A binder to this face of phosphoribosyl-AMP cyclohydrolase had to handle a mixed surface: a helix carrying acidic, basic and hydroxyl groups beside exposed leucines, next to a partly hydrophobic strand. The chemical problem was to cover the nonpolar groups while giving the polar ones partners in place of water.

Target sequence: MPAIVQEHGTGQVLMLAWMDDEALHRTLTTGRATYWSRSRNEYWVKGETSGHAQHVRAVAVDCDGDTVLVTVEQVGAACHTGNHTCFYSPLEVTS

Starting antibody Fv: VH: QVQLVQSGGGVVQPGRSLKLSCLASGYTSNLRVLNWVKQRPGRGLEWIGRILWVINIIHYNQDFKDRFTISRDKSKNTLYLQMNSLRPEDTAVYYCAREVLLYFDDWGQGTLVTVSS VL: DIQMTQSPSTLSASVGDRVTITCKASENIRSWLSWYQQKPGKAPKLLIYGASTLQTGVPSRFSGSGSGTDFTLTISSLQPDDFATYYCGQNYGTPGTFGQGTKVEVK

Here is the predicted structure of the unmutated complex.
């Protein structure tokens, strides 16, 4: 299922990732955000290599139960490009 | 003081149902993952399933999924195991256990279920 | 499923003996291995987590080692309180699984 990752305190959406049942289980029991990499067919703990860890403060599911919201304390940059969030390229909307 | 207090066991005939309870006394914001574990007499430990408490998501051992249902009542801080179509091989002690860091650090006292004709 | 195989199944020992129990996982579980002690009529008690870290209140004569697939529990000098059954377990994969147990009994 998709995981929306939100920063605790600011409410800022940091990134989107994927969790299967096992990733969700590990996230909740360890307090460290753990995701499934569909491209690598492996689990990964956010910030395990970079130090840009995500410490879980809360988890919720959406009304249909097919999406999780993960609220984290973000150490450093959430995006591998070095930006605090992965949503740093706005698209224009007409008003 | 946090502890897991179990109830609901007994002697039942094959084909009947039982519902086991596990009260998480003193457990509030720290309840993350609870598990059910089976131990047949003279046999080892067998994992039944877990609940991700806050979000009410349940993972089952496939061997139990067709007859056993895990649920919770958040207002009562109580975990349940509904056991249906009971068989003699379901005779066992059933434990609830708290999981932290992938380990069972706190266990209930166990509930004996005896299935006999 | 990740299978956990303990050896020996039964071990006869005397007070003061060094006791070694092994646990093998069918797949790499890194260091996510736990050891439990169980006495008759009682619930299991966590001894060691993360393969080698002692749970609070566990005597220092207990130690754990290993990573990947091969793990060892050692009791450096067996005490009367240590006659019990020992289980290894993992929840790294689903379903969670346990070894079949090792009974440590009086020689």
């Amino acid at each position: 299922m998709p995981a929306i990752v939100q920063e605790h305190g600011t409410g800022q959406v940091l990134m989107l990732a994927w969790m299967d049942d096992e990733a969700l289980h590990r996230t909740l029991t360890t307090g460290r955000a753990t995701y499934w990499s569909r491209s690598r067919n492996e689990y990964w703990v956010k910030g395990e290599t970079s130090g840009h860890a995500q410490h879980v403060r809360a988890v919720a599911v959406d009304c249909d139960g097919d999406t999780v919201l993960v609220t984290v304390e973000q150490v450093g940059a959430a995006c591998h490009t070095g930006n605090h969030t992965c949503f740093y390229s706005p698209l224009e909307v007409t008003s | 003081q946090v502890q897991l207090v179990q109830s609901g066991g007994g002697v039942v005939q094959p084909g009947r149902s039982l519902k086991l309870s596990c009260l998480a006394s003193g457990y509030t914001s720290n309840l993350r993952v609870l598990n059910w574990v089976k131990q047949r007499p003279g046999r080892g430990l067998e994992w039944i399933g877990r609940i991700l408490w806050v979000i009410n998501i349940i993972h089952y051992n496939q061997d139990f999924k067709d007859r056993f249902t895990i649920s919770r009542d958040k207002s009562k801080n109580t975990l349940y195991l509904q056991m249906n179509s009971l068989r003699p091989e379901d005779t066992a002690v059933y434990y609830c256990a708290r999981e932290v860091l992938l380990y069972f650090d706190d266990w209930g006292q166990g509930t004996l279920v005896t299935v006999s004709s | 499923d990740i299978q956990m195989t303990q050896s020996p199944s039964t071990l006869s020992a005397s007070v003061g003996d060094r006791v070694t129990i092994t646990c093998k996982a069918s797949e790499n579980i890194r260091s996510w291995l736990s050891w439990y002690q169980q006495k008759p009529g009682k619930a299991p008690k966590l001894l060691i987590y993360g393969a080698s870290t002692l749970q609070t209140g566990v005597p220092s004569r207990f130690s754990g080692s290993g990573s990947g697939t091969d793990f060892t529990l050692t009791i450096s000098s067996l005490q009367p309180d240590d006659f019990a059954t020992y289980y290894c377990g993992q929840n790294y994969g689903t379903p969670g699984t346990f070894g079949q147990g090792t009974k440590v009994e009086v020689k």

Residues are numbered sequentially along each chain, not by an antibody scheme. All structures and outcomes here were predicted computationally, and none was tested experimentally. Each variant was made from, and compared with, the best design up to that point, called the reference.

## Variant 1

With heavy-chain p.Ile55Phe / light-chain p.Gly93Lys, the design ranked lower. In the reference, heavy-chain Ile55 lay against target Leu24, Leu28 and Val59, while light-chain Gly93 grazed target Glu22. The variant could not be placed reliably, so neither larger side chain could be singled out as the cause.

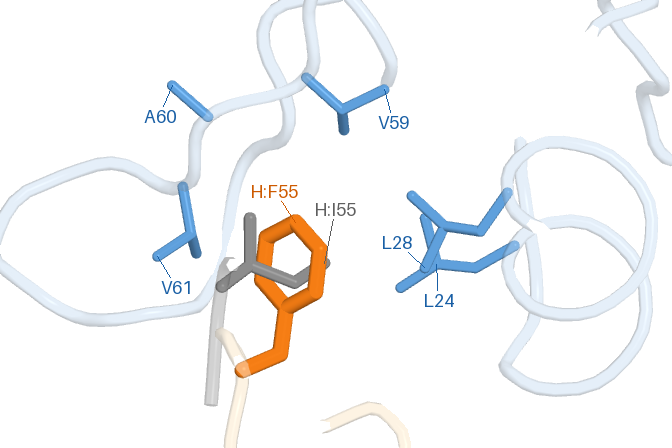
Heavy-chain p.Ile55Phe near target Leu24, Leu28 and Val59, with the old side chain gray, the new one orange and target residues blue. Only one of the repeated predictions is pictured each time, with dashes for its possible hydrogen bonds; only those that persist from model to model count as bonds in the text.

## Variant 2

Heavy-chain p.Arg50Phe / light-chain p.Gly93Pro underperformed in silico, and its binding position was uncertain. Heavy-chain Arg50 had hydrogen-bonded to target His25, which a phenylalanine side chain cannot do. Proline also restricts a backbone that glycine leaves flexible, so either substitution could have been responsible.

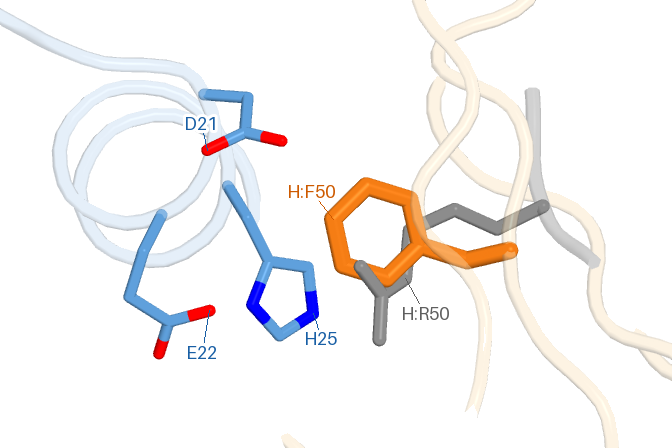
Heavy-chain p.Arg50Phe near target Asp21, Glu22 and His25.

## Variant 3

The modelled interface improved with heavy-chain p.Ile57Leu / light-chain p.Tyr92Asp, which became the reference. Light-chain Asp92 kept the backbone hydrogen bond to target Arg26 and replaced the tyrosine's packing with a salt bridge. Heavy-chain Leu57 met target Asp21, whereas isoleucine had only brushed target Leu24 and Val61. Heavy-chain Leu31 and Val54 also gained contact with target Leu28, and Leu31 with target Val56, so the benefit had several possible sources.

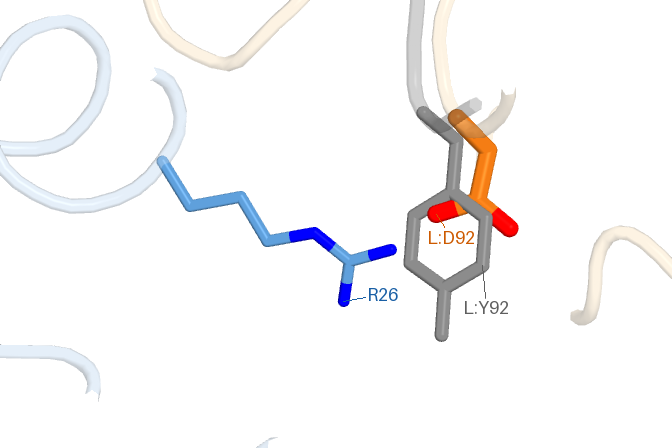
Light-chain p.Tyr92Asp beside target Arg26.

## Variant 4

Heavy-chain p.Leu31Thr was a far poorer predicted binder, with no dependable placement on the target. The leucine, in CDR-H1, had covered target Leu28 and Val56. Threonine is shorter and more polar, and this single substitution suggested that the patch needed leucine's hydrophobic reach.

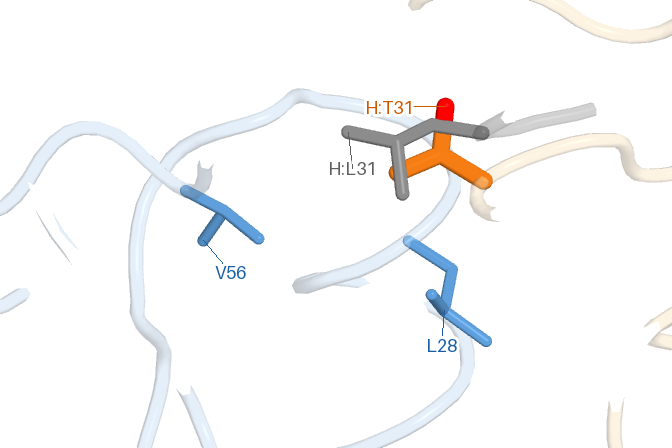
Heavy-chain p.Leu31Thr with target Leu28 and Val56.

## Variant 5

Heavy-chain p.Val33Leu/p.Leu57Asp ranked far lower, and its orientation on the target was unresolved. Heavy-chain Val33 had rested against target Leu28 and Thr29, where leucine may have been too large. Heavy-chain Asp57 put a negative charge at a position that had touched target Asp21. Crowding and repulsion were both plausible, but were not tested separately.

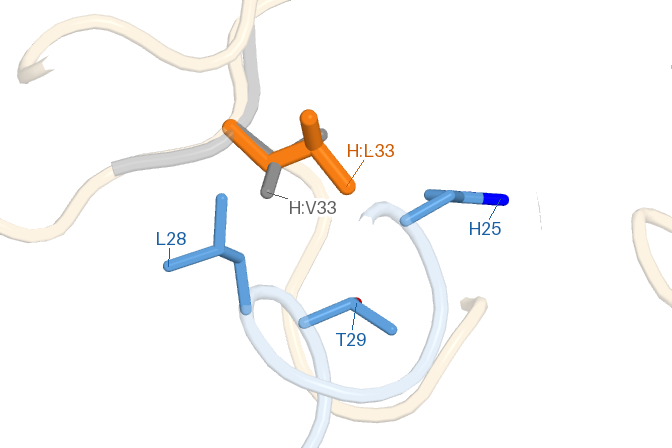
Heavy-chain p.Val33Leu, with the variant overlaid on the reference pose, near target His25, Leu28 and Thr29.

## Variant 6

Heavy-chain p.Leu57Lys/p.Tyr103Ala was predicted to bind more tightly and was carried forward. Heavy-chain Lys57 kept the contact with target Asp21 and added a salt bridge, although heavy-chain Ile55 lost touch with target Leu28. Heavy-chain position 103 made no stable target contact as either residue. The charge pair was the likelier explanation, though an indirect effect of alanine remained possible.

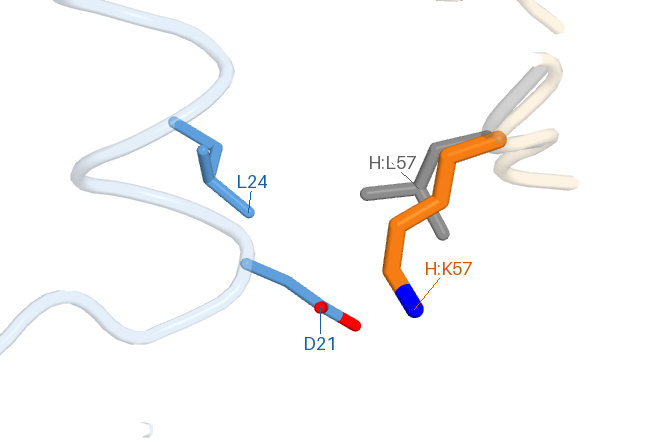
Heavy-chain p.Leu57Lys near target Asp21 and Leu24.

## Variant 7

Heavy-chain p.Asn30Asp outperformed the reference in silico and replaced it. Neither asparagine nor aspartate at this CDR-H1 position touched the target consistently, so the contacts did not explain the gain.

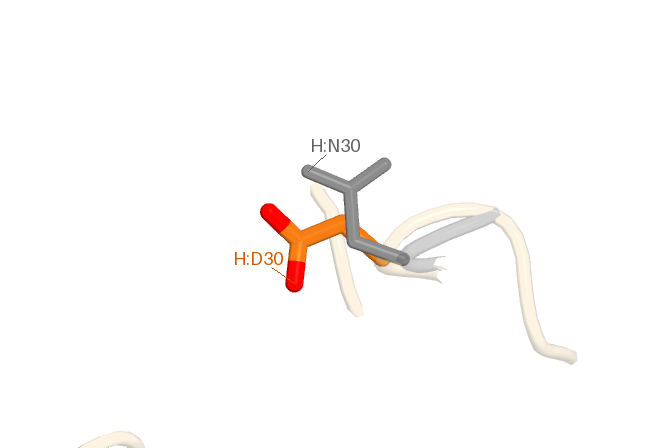
Heavy-chain p.Asn30Asp, with no target residue close enough to be drawn.

## Variant 8

The modelled interface deteriorated sharply with heavy-chain p.Leu101Ile/p.Leu102Arg. In CDR-H3, Ile101 kept its backbone-to-backbone hydrogen bond with target Thr29 but lost the other bond to that residue and the packing against target Thr30. Heavy-chain Arg102 gave up leucine's contacts with target Thr29 and lay beside the like-charged target Arg26. A looser hold on the helix and charge repulsion may both have contributed.

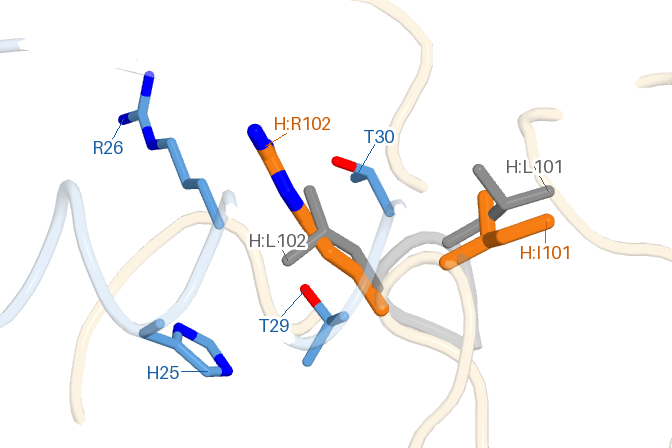
Heavy-chain p.Leu101Ile/p.Leu102Arg near target His25, Arg26, Thr29 and Thr30.

## Variant 9

Heavy-chain p.Ile58Pro / light-chain p.Asp92Tyr ranked higher and became the reference. The restored light-chain Tyr92 lay against target Arg26 again, giving up the salt bridge but keeping the backbone hydrogen bond. Light-chain Arg30 left the vicinity of target Arg26 and paired with target Glu48, while light-chain Thr94 hydrogen-bonded to target Glu22. Heavy-chain position 58 had no lasting target contact before or after, though proline may have stiffened CDR-H2. Both directions of the tyrosine–aspartate exchange had thus accompanied gains, neither in isolation.

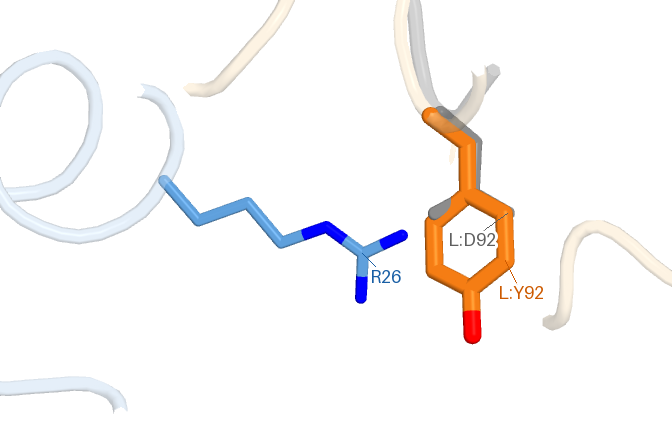
Light-chain p.Asp92Tyr beside target Arg26.

## Variant 10

Weaker binding was predicted for heavy-chain p.Leu52Met/p.Lys57Asn. Heavy-chain Met52 touched target Leu24, His25 and Leu28 just as leucine had, but the neutral heavy-chain Asn57 only skimmed target Asp21. The lost salt bridge was a reasonable suspect, although heavy-chain Glu99 also switched from a side-chain to a backbone hydrogen bond with target Thr29.

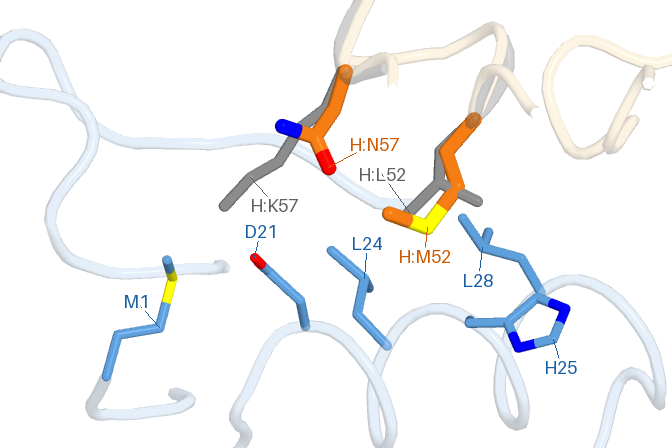
Heavy-chain p.Leu52Met/p.Lys57Asn near target Asp21, Leu24, His25 and Leu28.

## Variant 11

Heavy-chain p.Glu99Leu underperformed severely in silico, leaving no trustworthy model of the complex. The glutamate had touched and hydrogen-bonded to target His25 and Thr29. Leucine offers similar bulk but no side-chain acceptor, suggesting that these polar groups needed a bonding partner as well as cover.

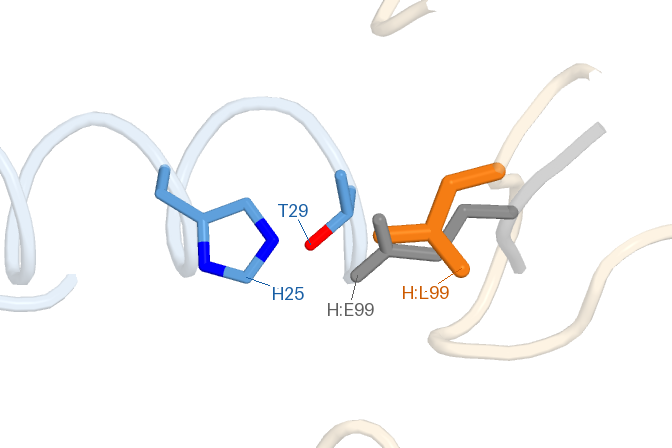
Heavy-chain p.Glu99Leu with target His25 and Thr29.

## Variant 12

Heavy-chain p.Arg50Lys was a poorer predicted binder. Lysine preserved the charge, the packing and the hydrogen bond with target His25. Elsewhere, light-chain Thr94 lost its bond to target Glu22, and heavy-chain His59 gained one to target Asp21. Arginine's broad guanidinium group may have organized this region better, but the direct contacts did not show why.

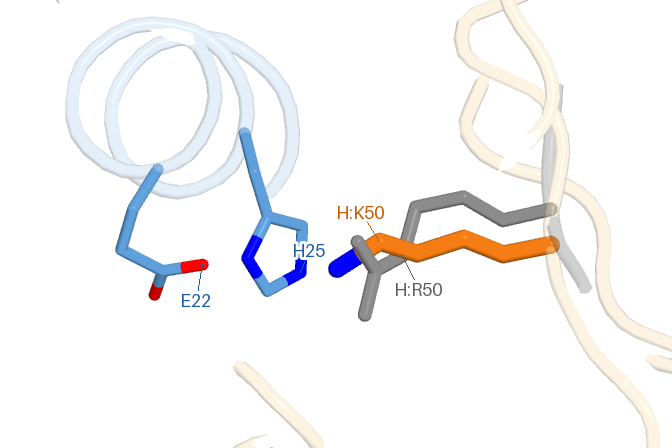
Heavy-chain p.Arg50Lys near target Glu22 and His25.

## Variant 13

Heavy-chain p.Ile55Lys/p.Leu101Phe was predicted to bind much more weakly. Heavy-chain Ile55 had sat against target Ala60 and Val61; lysine touched target Met1, Leu24 and Val61 and formed a salt bridge with target Asp21. Heavy-chain Phe101 kept leucine's contacts, but the side-chain hydrogen bonds from heavy-chain Glu99 to target Thr29 and from light-chain Thr94 to target Glu22 disappeared. A charge among nonpolar groups may have cost more than the salt bridge returned, though phenylalanine could have shared the blame.

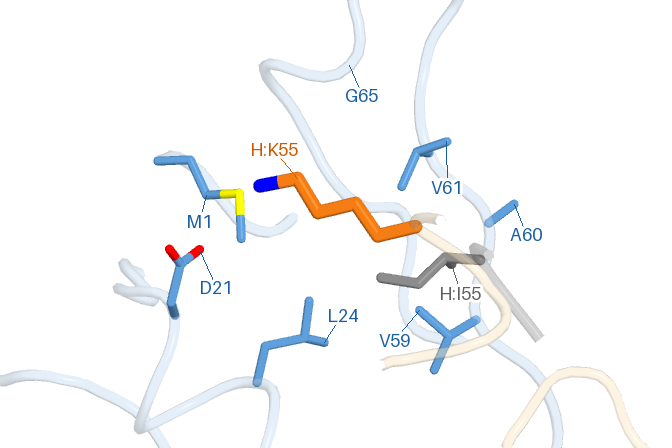
Heavy-chain p.Ile55Lys near target Met1, Asp21, Leu24, Val59, Ala60 and Val61.

## Variant 14

With heavy-chain p.Leu52Ile/p.Leu101Val, the modelled interface deteriorated markedly. Heavy-chain Ile52 still reached target Leu24 and Leu28 but not His25. Heavy-chain Val101, like isoleucine earlier, kept only the backbone-to-backbone bond with target Thr29, and heavy-chain Glu99 and Leu102 lost their hydrogen bonds to that threonine. Both new side chains branch at the β-carbon, a shape that may have fitted poorly against the helix.

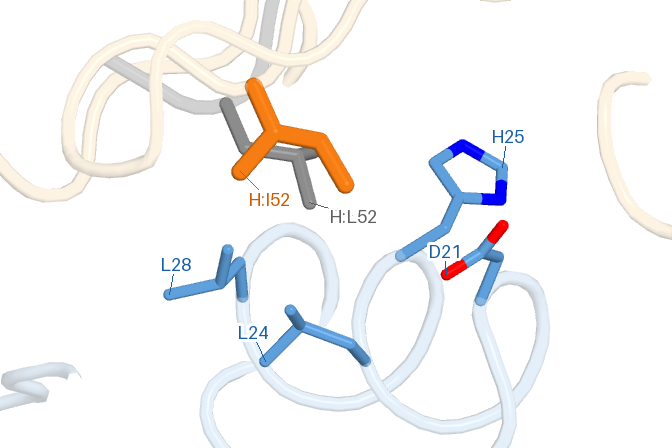
Heavy-chain p.Leu52Ile near target Asp21, Leu24, His25 and Leu28.

## Variant 15

Heavy-chain p.Ile55Leu / light-chain p.Thr94Ala ranked about level with the reference and was not kept. Heavy-chain Leu55 exchanged target Ala60 and Val61 for target Leu24 and Val59, remaining in nonpolar surroundings. Light-chain Ala94 could not hydrogen-bond to target Glu22 as threonine had. That bond therefore seemed dispensable, unless the new packing offset its loss.

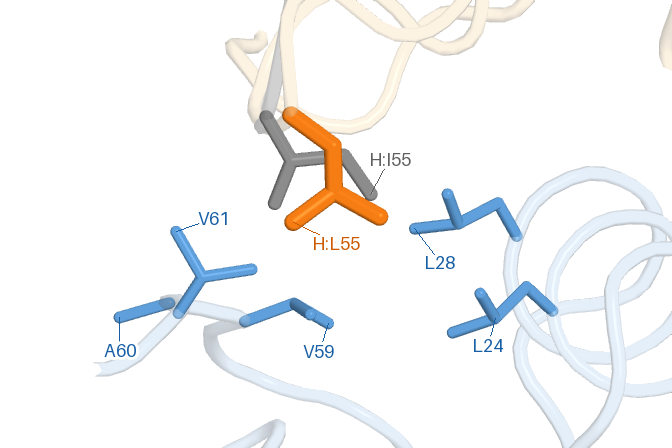
Heavy-chain p.Ile55Leu among target Leu24, Leu28, Val59, Ala60 and Val61.

## Variant 16

Heavy-chain p.Leu102Phe / light-chain p.Gly93Asp was a better predicted binder and was adopted as the reference. Heavy-chain Phe102 kept the backbone bond to target Thr29 and extended its packing to target His25, Arg26 and Thr30. Light-chain Asp93, where glycine had made no steady contact, formed a salt bridge with target Arg26 despite lying near the like-charged target Glu22. Light-chain Tyr92 added a side-chain hydrogen bond to the same arginine. Wider coverage and charge pairing probably helped, in unknown proportions.

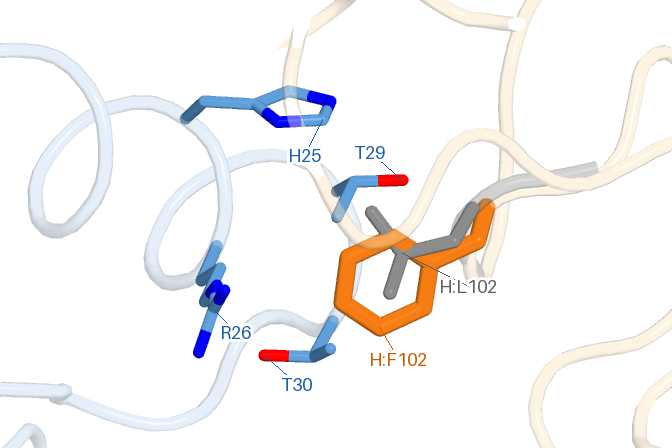
Heavy-chain p.Leu102Phe with target His25, Arg26, Thr29 and Thr30.

## Variant 17

Predicted binding was essentially unchanged by light-chain p.Arg30Lys/p.Asn91Leu, and the reference stood. Light-chain Lys30 lost arginine's salt bridge to target Glu48, while light-chain position 91 only grazed target His25 as either residue. The salt bridge apparently mattered little, although compensation by leucine could not be excluded.

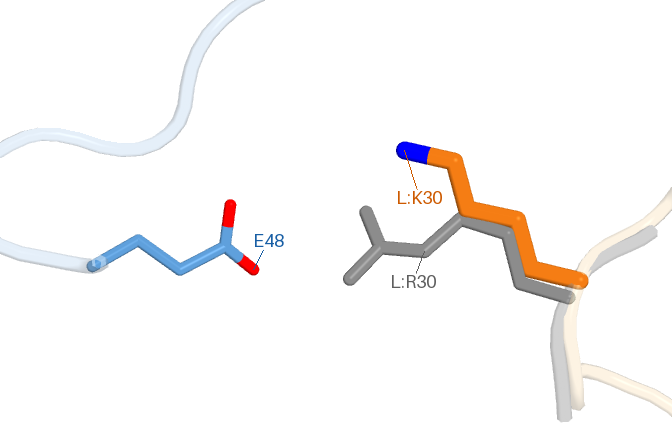
Light-chain p.Arg30Lys near target Glu48.

## Final design and site preferences

Variant 16 was the best overall, ranking far above the starting antibody with a confidently modelled interface. It carried heavy-chain p.Asn30Asp/p.Ile57Lys/p.Ile58Pro/p.Leu102Phe/p.Tyr103Ala and light-chain p.Gly93Asp.

Final sequence: VH: QVQLVQSGGGVVQPGRSLKLSCLASGYTSDLRVLNWVKQRPGRGLEWIGRILWVINKPHYNQDFKDRFTISRDKSKNTLYLQMNSLRPEDTAVYYCAREVLFAFDDWGQGTLVTVSS VL: DIQMTQSPSTLSASVGDRVTITCKASENIRSWLSWYQQKPGKAPKLLIYGASTLQTGVPSRFSGSGSGTDFTLTISSLQPDDFATYYCGQNYDTPGTFGQGTKVEVK

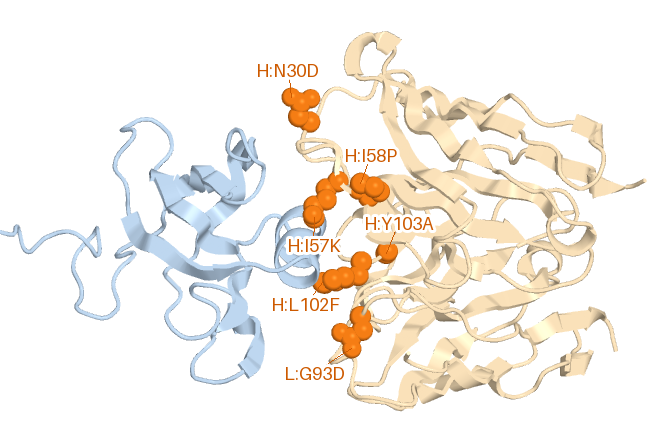
The whole final complex, with the target pale blue, the binder pale orange and side chains that differ from the start as orange spheres.

The predictions favored aliphatic side chains at heavy-chain positions 31, 33, 52, 54 and 55, covering target Leu24, Leu28 and the neighboring strand. On the helix, they favored heavy-chain Arg50 and Glu99 as hydrogen-bonding partners for target His25, with Glu99 and the backbone of heavy-chain Leu101 and Phe102 holding target Thr29. Single substitutions supported heavy-chain Leu31, Arg50 and Glu99 most directly, along with the unexplained heavy-chain Asp30.

Evidence from paired substitutions favored heavy-chain Lys57 opposite target Asp21, and heavy-chain Phe102 with light-chain Tyr92 and Asp93 around target Arg26. The bonds to target Glu22 and Glu48 appeared less important.

The predictions argued against threonine at heavy-chain 31 and against replacing heavy-chain Glu99 with a nonpolar residue or Arg50 even with lysine. Less certainly, they disfavored an acid at heavy-chain 57, a positive charge at heavy-chain 55 or 102, and β-branched side chains at heavy-chain 52 or 101.